The target is a bacterial polymerase nucleotidyl transferase domain-containing protein, shown here with the sequence: MSELRARTEAELKTILDELVNNVQPIFGESLKKVILFGSYARGDFDAESDIDVMLLVNEDEAELNKYSDTLSDLLVLIDLKYDVLIADIVQDYSKFNKFINVLPFYQHVQNEGVVIYEQ

The starting design is a 65-residue minibinder with the sequence: MARRRYYSRGYYFATSPAERRDYFREMRKEKRRPRRLEIGASYLEAMQNGDGVTIEDVIDAVLYQ

The site spans helices, strands and loops of the target. One part mixes acidic residues (Asp73, Asp79, Asp83 and Asp88, with Asp50 and Asp52 further along) and aliphatic ones (Val76, Leu80 and Leu85). Another is largely hydrophobic and includes Ile89, Phe99, Leu103 and Phe105. The binder lays its long first helix across both, while its second helix and tail lie near the target's Glu61 and Lys95. All structures and binding outcomes described here come from a model's predictions, and none is measured. Each round makes one mutation in the parent, the best design up to that point.

The first round mutates Ile39 to Tyr in the binder's first helix, and predicted binding is greatly reduced. The isoleucine rests against the target's Ile89, Gln91 and Phe105, whereas the tyrosine variant cannot be placed reliably on the target. The larger ring may not fit this space, although there are no dependable new contacts to confirm that.

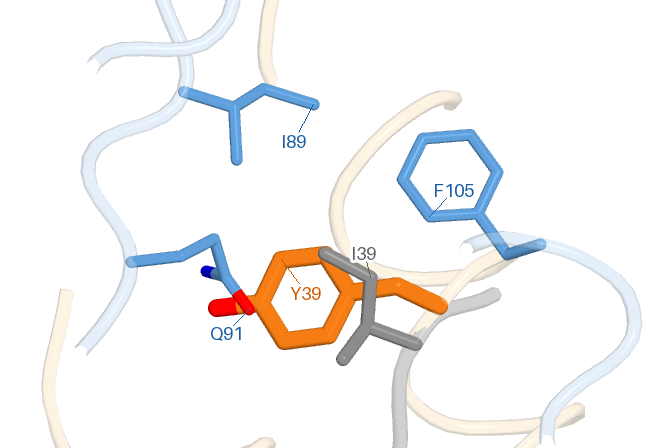
Ile39 to Tyr beside the target's Ile89, Gln91 and Phe105, with the old side chain gray, the new one orange and target residues blue. Throughout, dashed lines are the polar contacts of just the one model drawn; a bond that most other predictions lack is treated as absent in the text.

Mutating Asp51 to Glu, in the loop between the binder's helices, leaves predicted binding essentially unchanged. Either acid lies against the target's Val102, so the extra methylene finds no new partner. The starting design remains the parent.

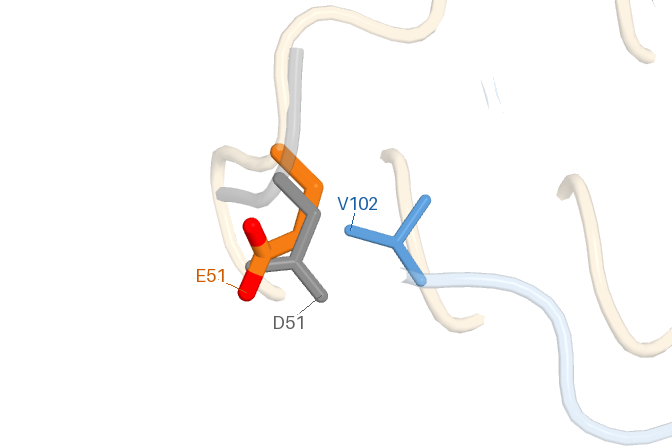
Asp51 to Glu, with the target's Val102.

With Ala46 to Pro, late in the first helix, predicted binding is sharply reduced. The alanine only grazes the target's Val102 and Leu103. Proline sits against Val102, but the binder's Tyr43 loses its hydrogen bond to the target's Tyr106. Proline lacks the amide hydrogen that holds helical turns together, and probably distorts the turn that presents Tyr43.

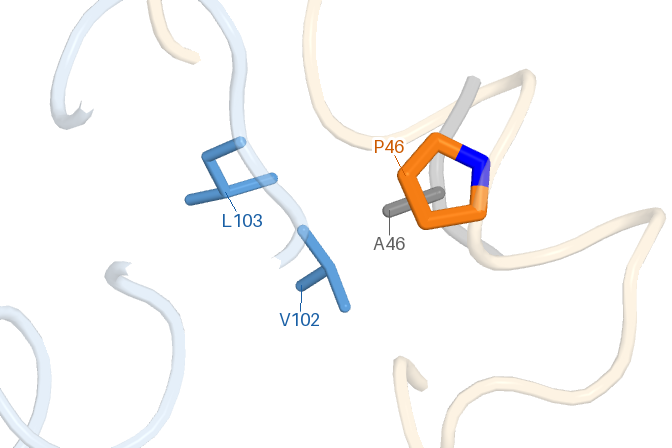
Ala46 to Pro, near the target's Val102 and Leu103.

The fourth round takes Tyr64 to Trp in the binder's tail, and predicted binding is about the same. Tryptophan keeps the tyrosine's contacts with the target's Glu61 and Asn65 but gives up Ala62. The larger ring brings no evident advantage and is not kept.

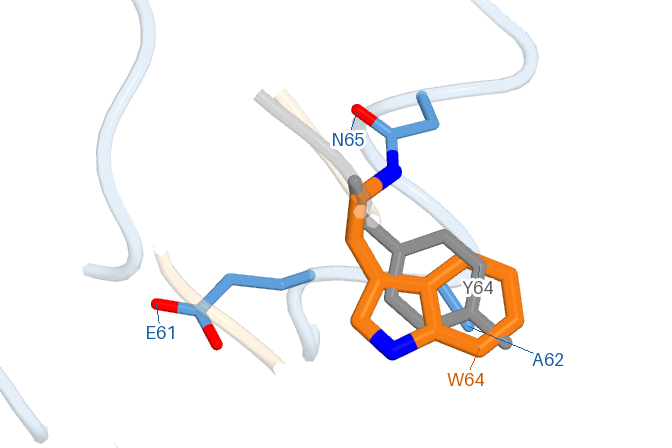
Tyr64 to Trp, alongside Glu61, Ala62 and Asn65 of the target.

Pro17 to Arg, near the start of the first helix, improves predicted binding. The proline has no consistent partner, whereas the arginine lies against the target's Leu80. Its neighbors on the binder also gain contacts: Arg20 hydrogen-bonds to the backbone of Leu80, Arg21 touches the same leucine, and Phe24 reaches the target's Asp83. The benefit may come from the new contact, from added positive charge near an acidic surface, or from removing a helical proline. This variant becomes the parent.

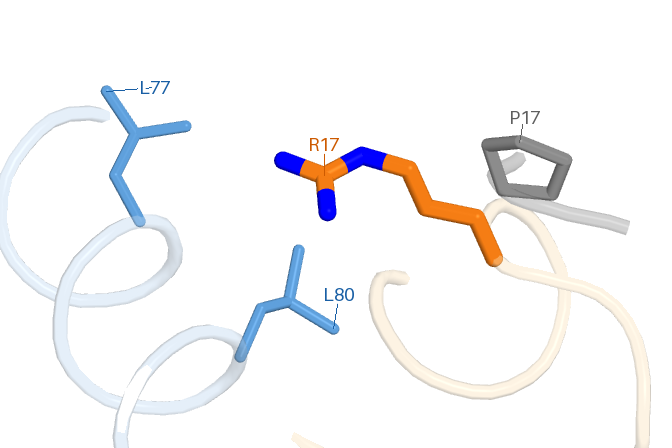
Pro17 to Arg, with the target's Leu77 and Leu80.

When Arg32 is mutated to Phe, midway along the first helix, predicted binding is greatly reduced. The arginine forms a hydrogen bond with the target's Ser68 and a salt bridge with Asp88. Phenylalanine can make neither, and instead meets the target's Leu85, Ile86 and Ala87. The binder's Arg17 also leaves the target's Leu80, while its Arg5 picks up new contacts, suggesting that the binder shifts without this polar anchor.

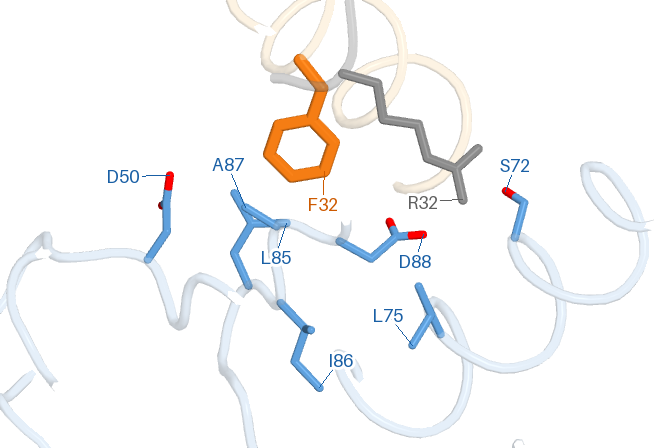
Arg32 to Phe, among target residues including Leu85, Ile86, Ala87 and Asp88.

Tyr12 to Asn, in the binder's N-terminal loop, makes no appreciable difference to predicted binding. The tyrosine holds no steady contact and the asparagine merely brushes the target's Ser2, so the position seems to contribute little.

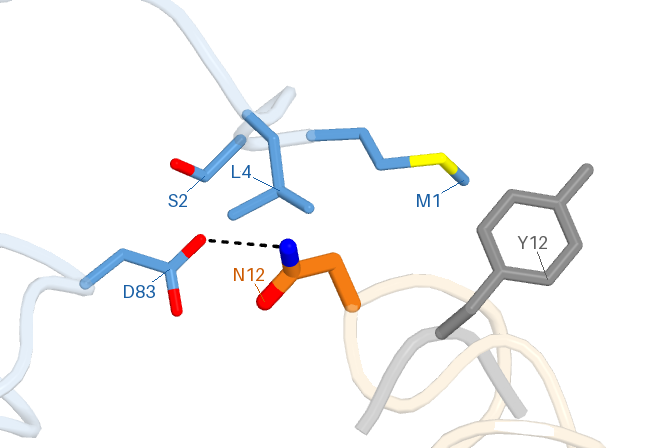
Tyr12 to Asn, near the target's Met1, Ser2, Leu4 and Asp83.

The eighth round mutates Ala46 to Gly, and predicted binding is unchanged. Of the alanine's glancing contacts with the target's Val102 and Leu103, only the latter remains. The methyl group appears dispensable, which supports the inference that proline does its damage here through its ring and backbone constraints.

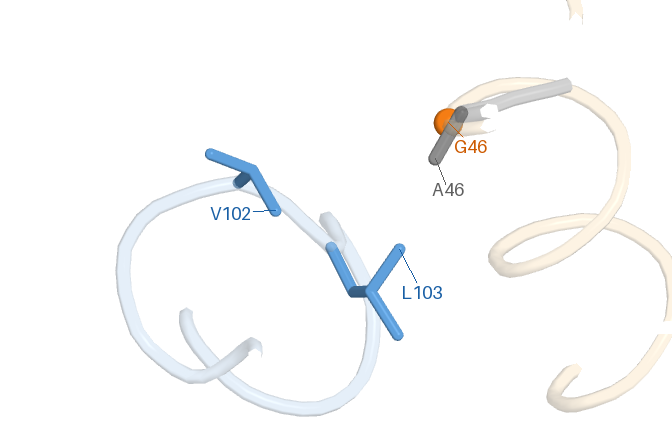
Ala46 to Gly, with the target's Val102 and Leu103.

After Arg35 to His, in the first helix, predicted binding stays level with the parent. The arginine touches the target's Phe37, forms a salt bridge with Asp52 and hydrogen-bonds to the backbone of Ala87. Histidine loses both polar interactions, but keeps Phe37, hydrogen-bonds to Asp52 and adds contacts with the target's Ile89 and Phe105. These gains plausibly offset the losses.

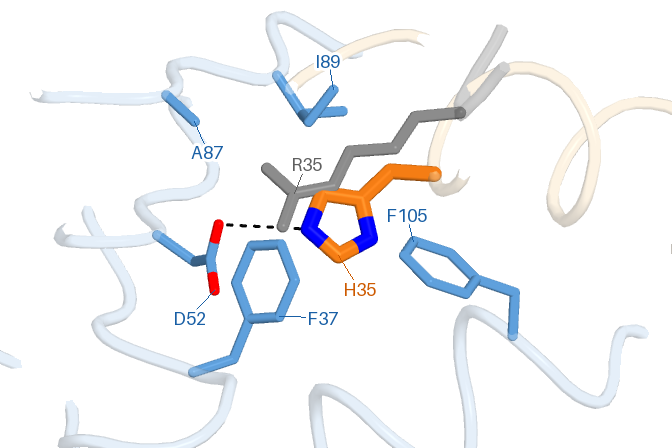
Arg35 to His, among the target's Phe37, Asp52, Ala87, Ile89 and Phe105.

Mutating Arg9 to Tyr in the N-terminal loop leaves predicted binding much as it is. A salt bridge to the target's Asp50 disappears, and the tyrosine finds no lasting partner. An ion pair made from a presumably flexible loop may be worth little.

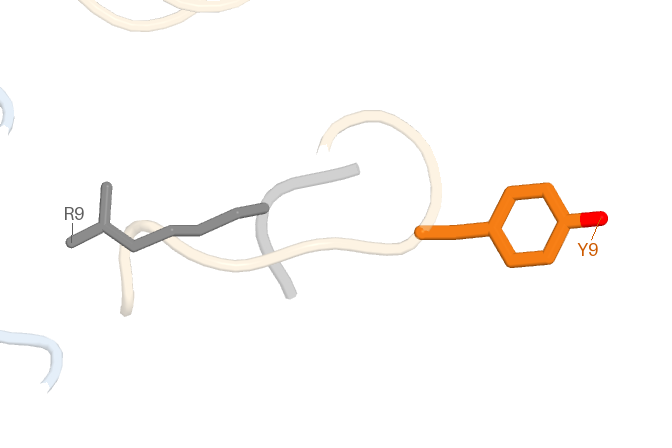
Arg9 to Tyr, with the old binder laid onto the new pose and no target residue close enough to be drawn.

The eleventh round takes Arg28 to Val in the first helix, and predicted binding is reduced. The arginine bridges the target's Asp79 and Asp88, hydrogen-bonds to the backbone of Ile86 and lies along Ser72, Leu75 and Leu85. The short, uncharged valine retains only Leu75. Loss of this polar network is the likely cause, perhaps compounded by the contacts that the binder's Arg17 and Arg20 lose with the target's Leu80.

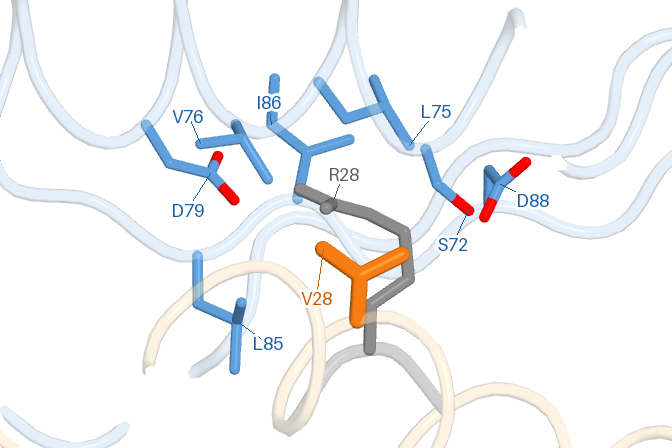
Arg28 to Val, with target residues including Leu75, Asp79, Ile86 and Asp88.

With Asp60 to Asn, in the second helix, predicted binding is effectively unchanged. The neutral amide gives up a salt bridge to the target's Lys95 and rests against Glu61. Removing a negative charge near that glutamate may compensate for the lost pair.

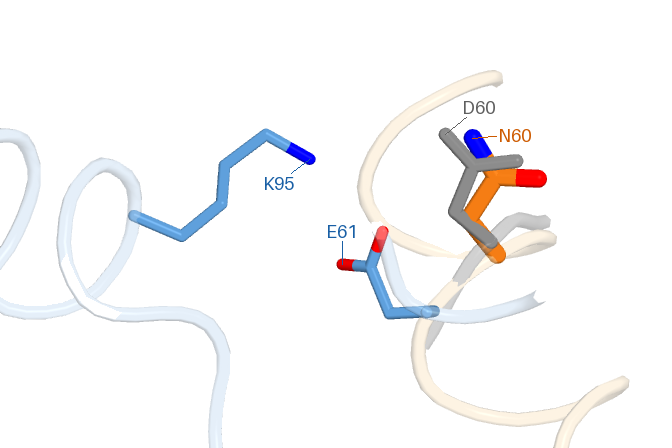
Asp60 to Asn, beside the target's Glu61 and Lys95.

Arg25 to Tyr, in the first helix, neither improves nor reduces predicted binding noticeably. A salt bridge with the target's Asp73 and a contact with Val76 give way to a contact with Ser72. Although only a turn from Arg28 on the binder, this arginine appears far more replaceable.

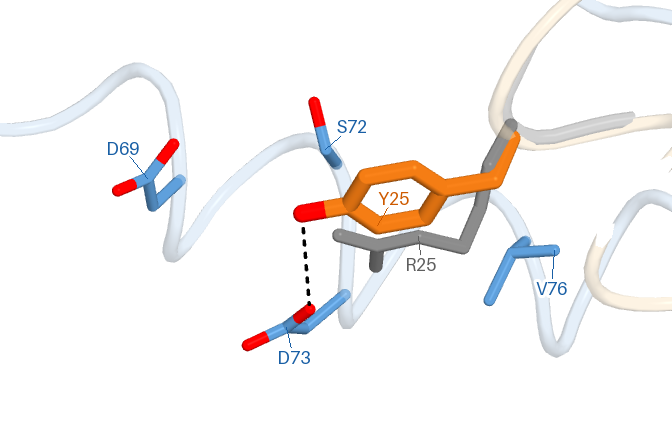
Arg25 to Tyr, near the target's Asp69, Ser72, Asp73 and Val76.

The fourteenth round mutates Ser42 to Asp in the first helix, and predicted binding is improved. The serine only skims the target's Leu103, Pro104 and Phe105. Aspartate settles against the first two and hydrogen-bonds to the backbone of Phe105, while the binder's Ile39 gains contact with the target's Tyr106. Pro104 and Phe105 begin a target helix, where free backbone amides suit a carboxylate, so the aspartate probably acts as a helix cap. The mutation joins Arg17 in the new parent.

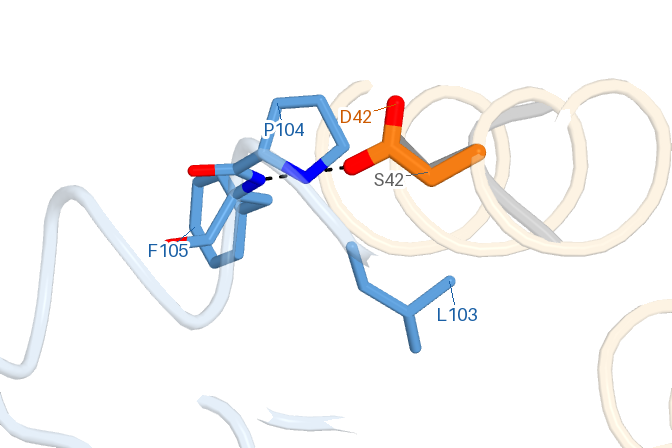
Ser42 to Asp, with the target's Leu103, Pro104 and Phe105.

When Arg35 is mutated to Trp, predicted binding holds steady. The indole keeps the arginine's contacts with the target's Phe37, Asp52 and Phe105 and extends over Ala87, Asp88 and Ile89. The salt bridge to Asp52 passes to the binder's Lys31. As with histidine, broader packing seems to make up for the charge without surpassing it.

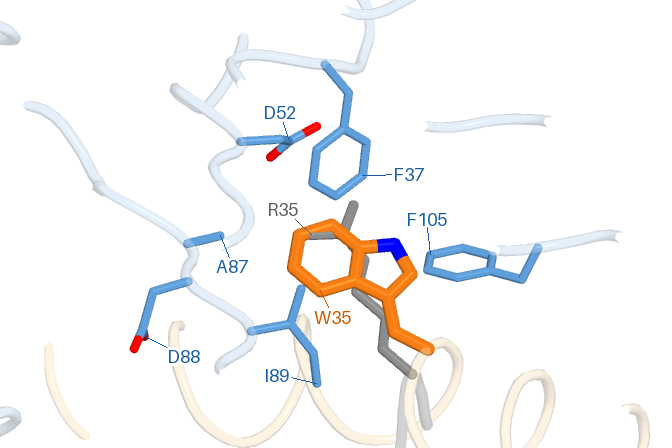
Arg35 to Trp, among the target's Phe37, Asp52, Ala87, Asp88, Ile89 and Phe105.

Asp51 to Leu, in the loop between the helices, leaves predicted binding unchanged. Leucine touches the target's Val102, as aspartate does. A hydrophobic partner might be expected to suit valine better, but the similar results for aspartate, glutamate and leucine suggest an undemanding contact at the rim.

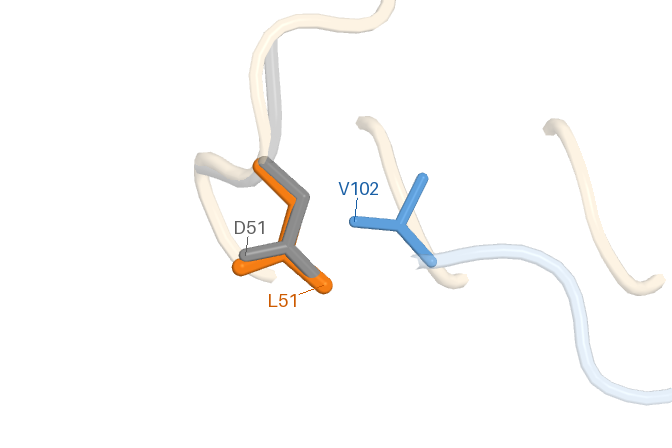
Asp51 to Leu, beside the target's Val102.

The seventeenth round takes Tyr11 to Arg in the N-terminal loop, with no clear change in predicted binding. The tyrosine has no regular contact in this parent, and the arginine forms a salt bridge with the target's Asp83. Gaining an ion pair from this loop seems to matter as little as losing one at the binder's Arg9.

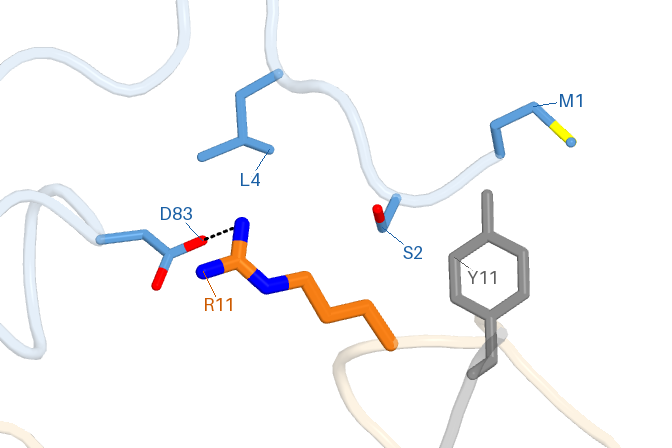
Tyr11 to Arg, near the target's Met1, Ser2, Leu4 and Asp83.

With Tyr64 to Gln, in the tail, predicted binding remains comparable to the parent's. Glutamine stays against the target's Glu61 but trades contacts with Ala62 and Asn65 for hydrogen bonds to Gln91 and the backbone of Val90. The exchange of aromatic packing for polar bonding appears roughly even.

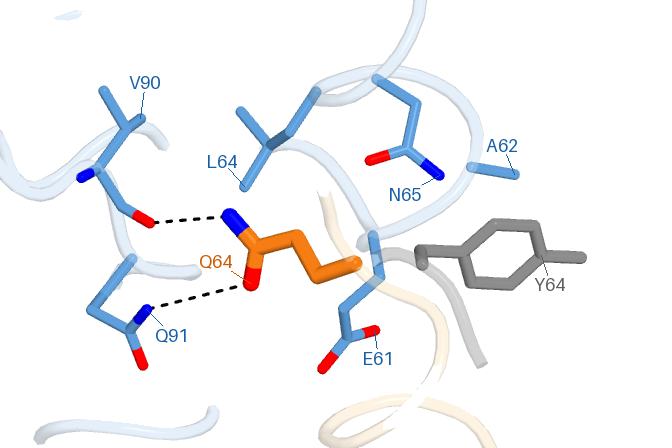
Tyr64 to Gln, with target residues including Glu61, Ala62, Asn65, Val90 and Gln91.

Mutating Arg20 to Ala, early in the first helix, greatly reduces predicted binding. The arginine lies against the target's Leu80, hydrogen-bonds to its backbone and forms a salt bridge with Asp83, whereas alanine scarcely reaches Leu80. The binder's Arg17 also loses that leucine, and its Phe24 parts from the target's Asp83 and Val84. Arg20 therefore seems to hold this end of the helix in place, and the parent is retained.

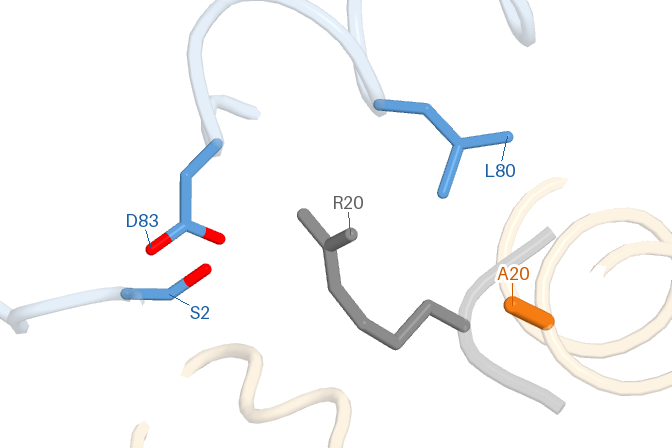
Arg20 to Ala, alongside the target's Ser2, Leu80 and Asp83.

The best design overall carries Pro17 to Arg and Ser42 to Asp. Its predicted binding is greatly improved over that of the starting design, and its modelled interface is well defined.

Its sequence is: MARRRYYSRGYYFATSRAERRDYFREMRKEKRRPRRLEIGADYLEAMQNGDGVTIEDVIDAVLYQ

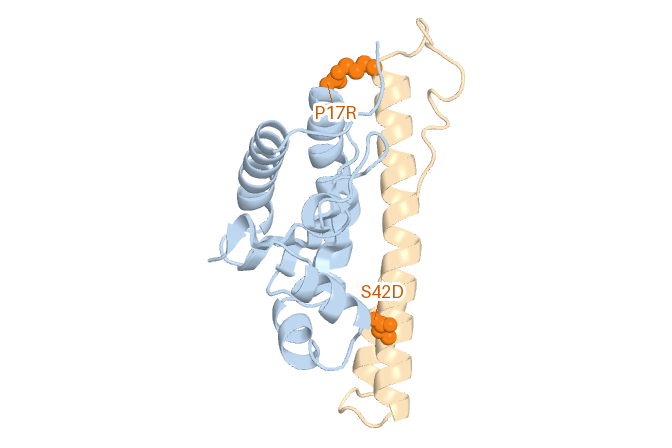
The whole final complex, with the target pale blue, the binder pale orange and the side chains that differ from the start as orange spheres.

Against this target, the predictions favor a long helix that presents arginines to the acidic part of the site. The binder's Arg20 engages the target's Asp83 and the backbone of Leu80, its Arg28 engages Asp79 and Asp88, and its Arg32 engages Asp88 and Ser68. Arginine is also preferred to proline at binder position 17, beside the target's Leu80. Toward the other end of the helix, they favor a compact hydrophobic side chain, isoleucine, at position 39 against the target's Ile89 and Phe105, and an aspartate at position 42 to accept a hydrogen bond from the target's backbone. The binder's Phe24 and Tyr43 also sit in the modelled interface, but no round tests them.

The predictions disfavor short or nonpolar replacements for the arginines at binder positions 20, 28 and 32, a bulky tyrosine at 39, and proline within the helix at 46. Position 35 accepts histidine or tryptophan as readily as arginine, and the mutations tried at positions 9, 11, 12, 25, 51, 60 and 64 make little difference. A salt bridge alone is thus a poor guide to a position's importance: the charged residues that count most for predicted binding lie on the long helix and combine their charge with hydrogen bonds or close packing against the target.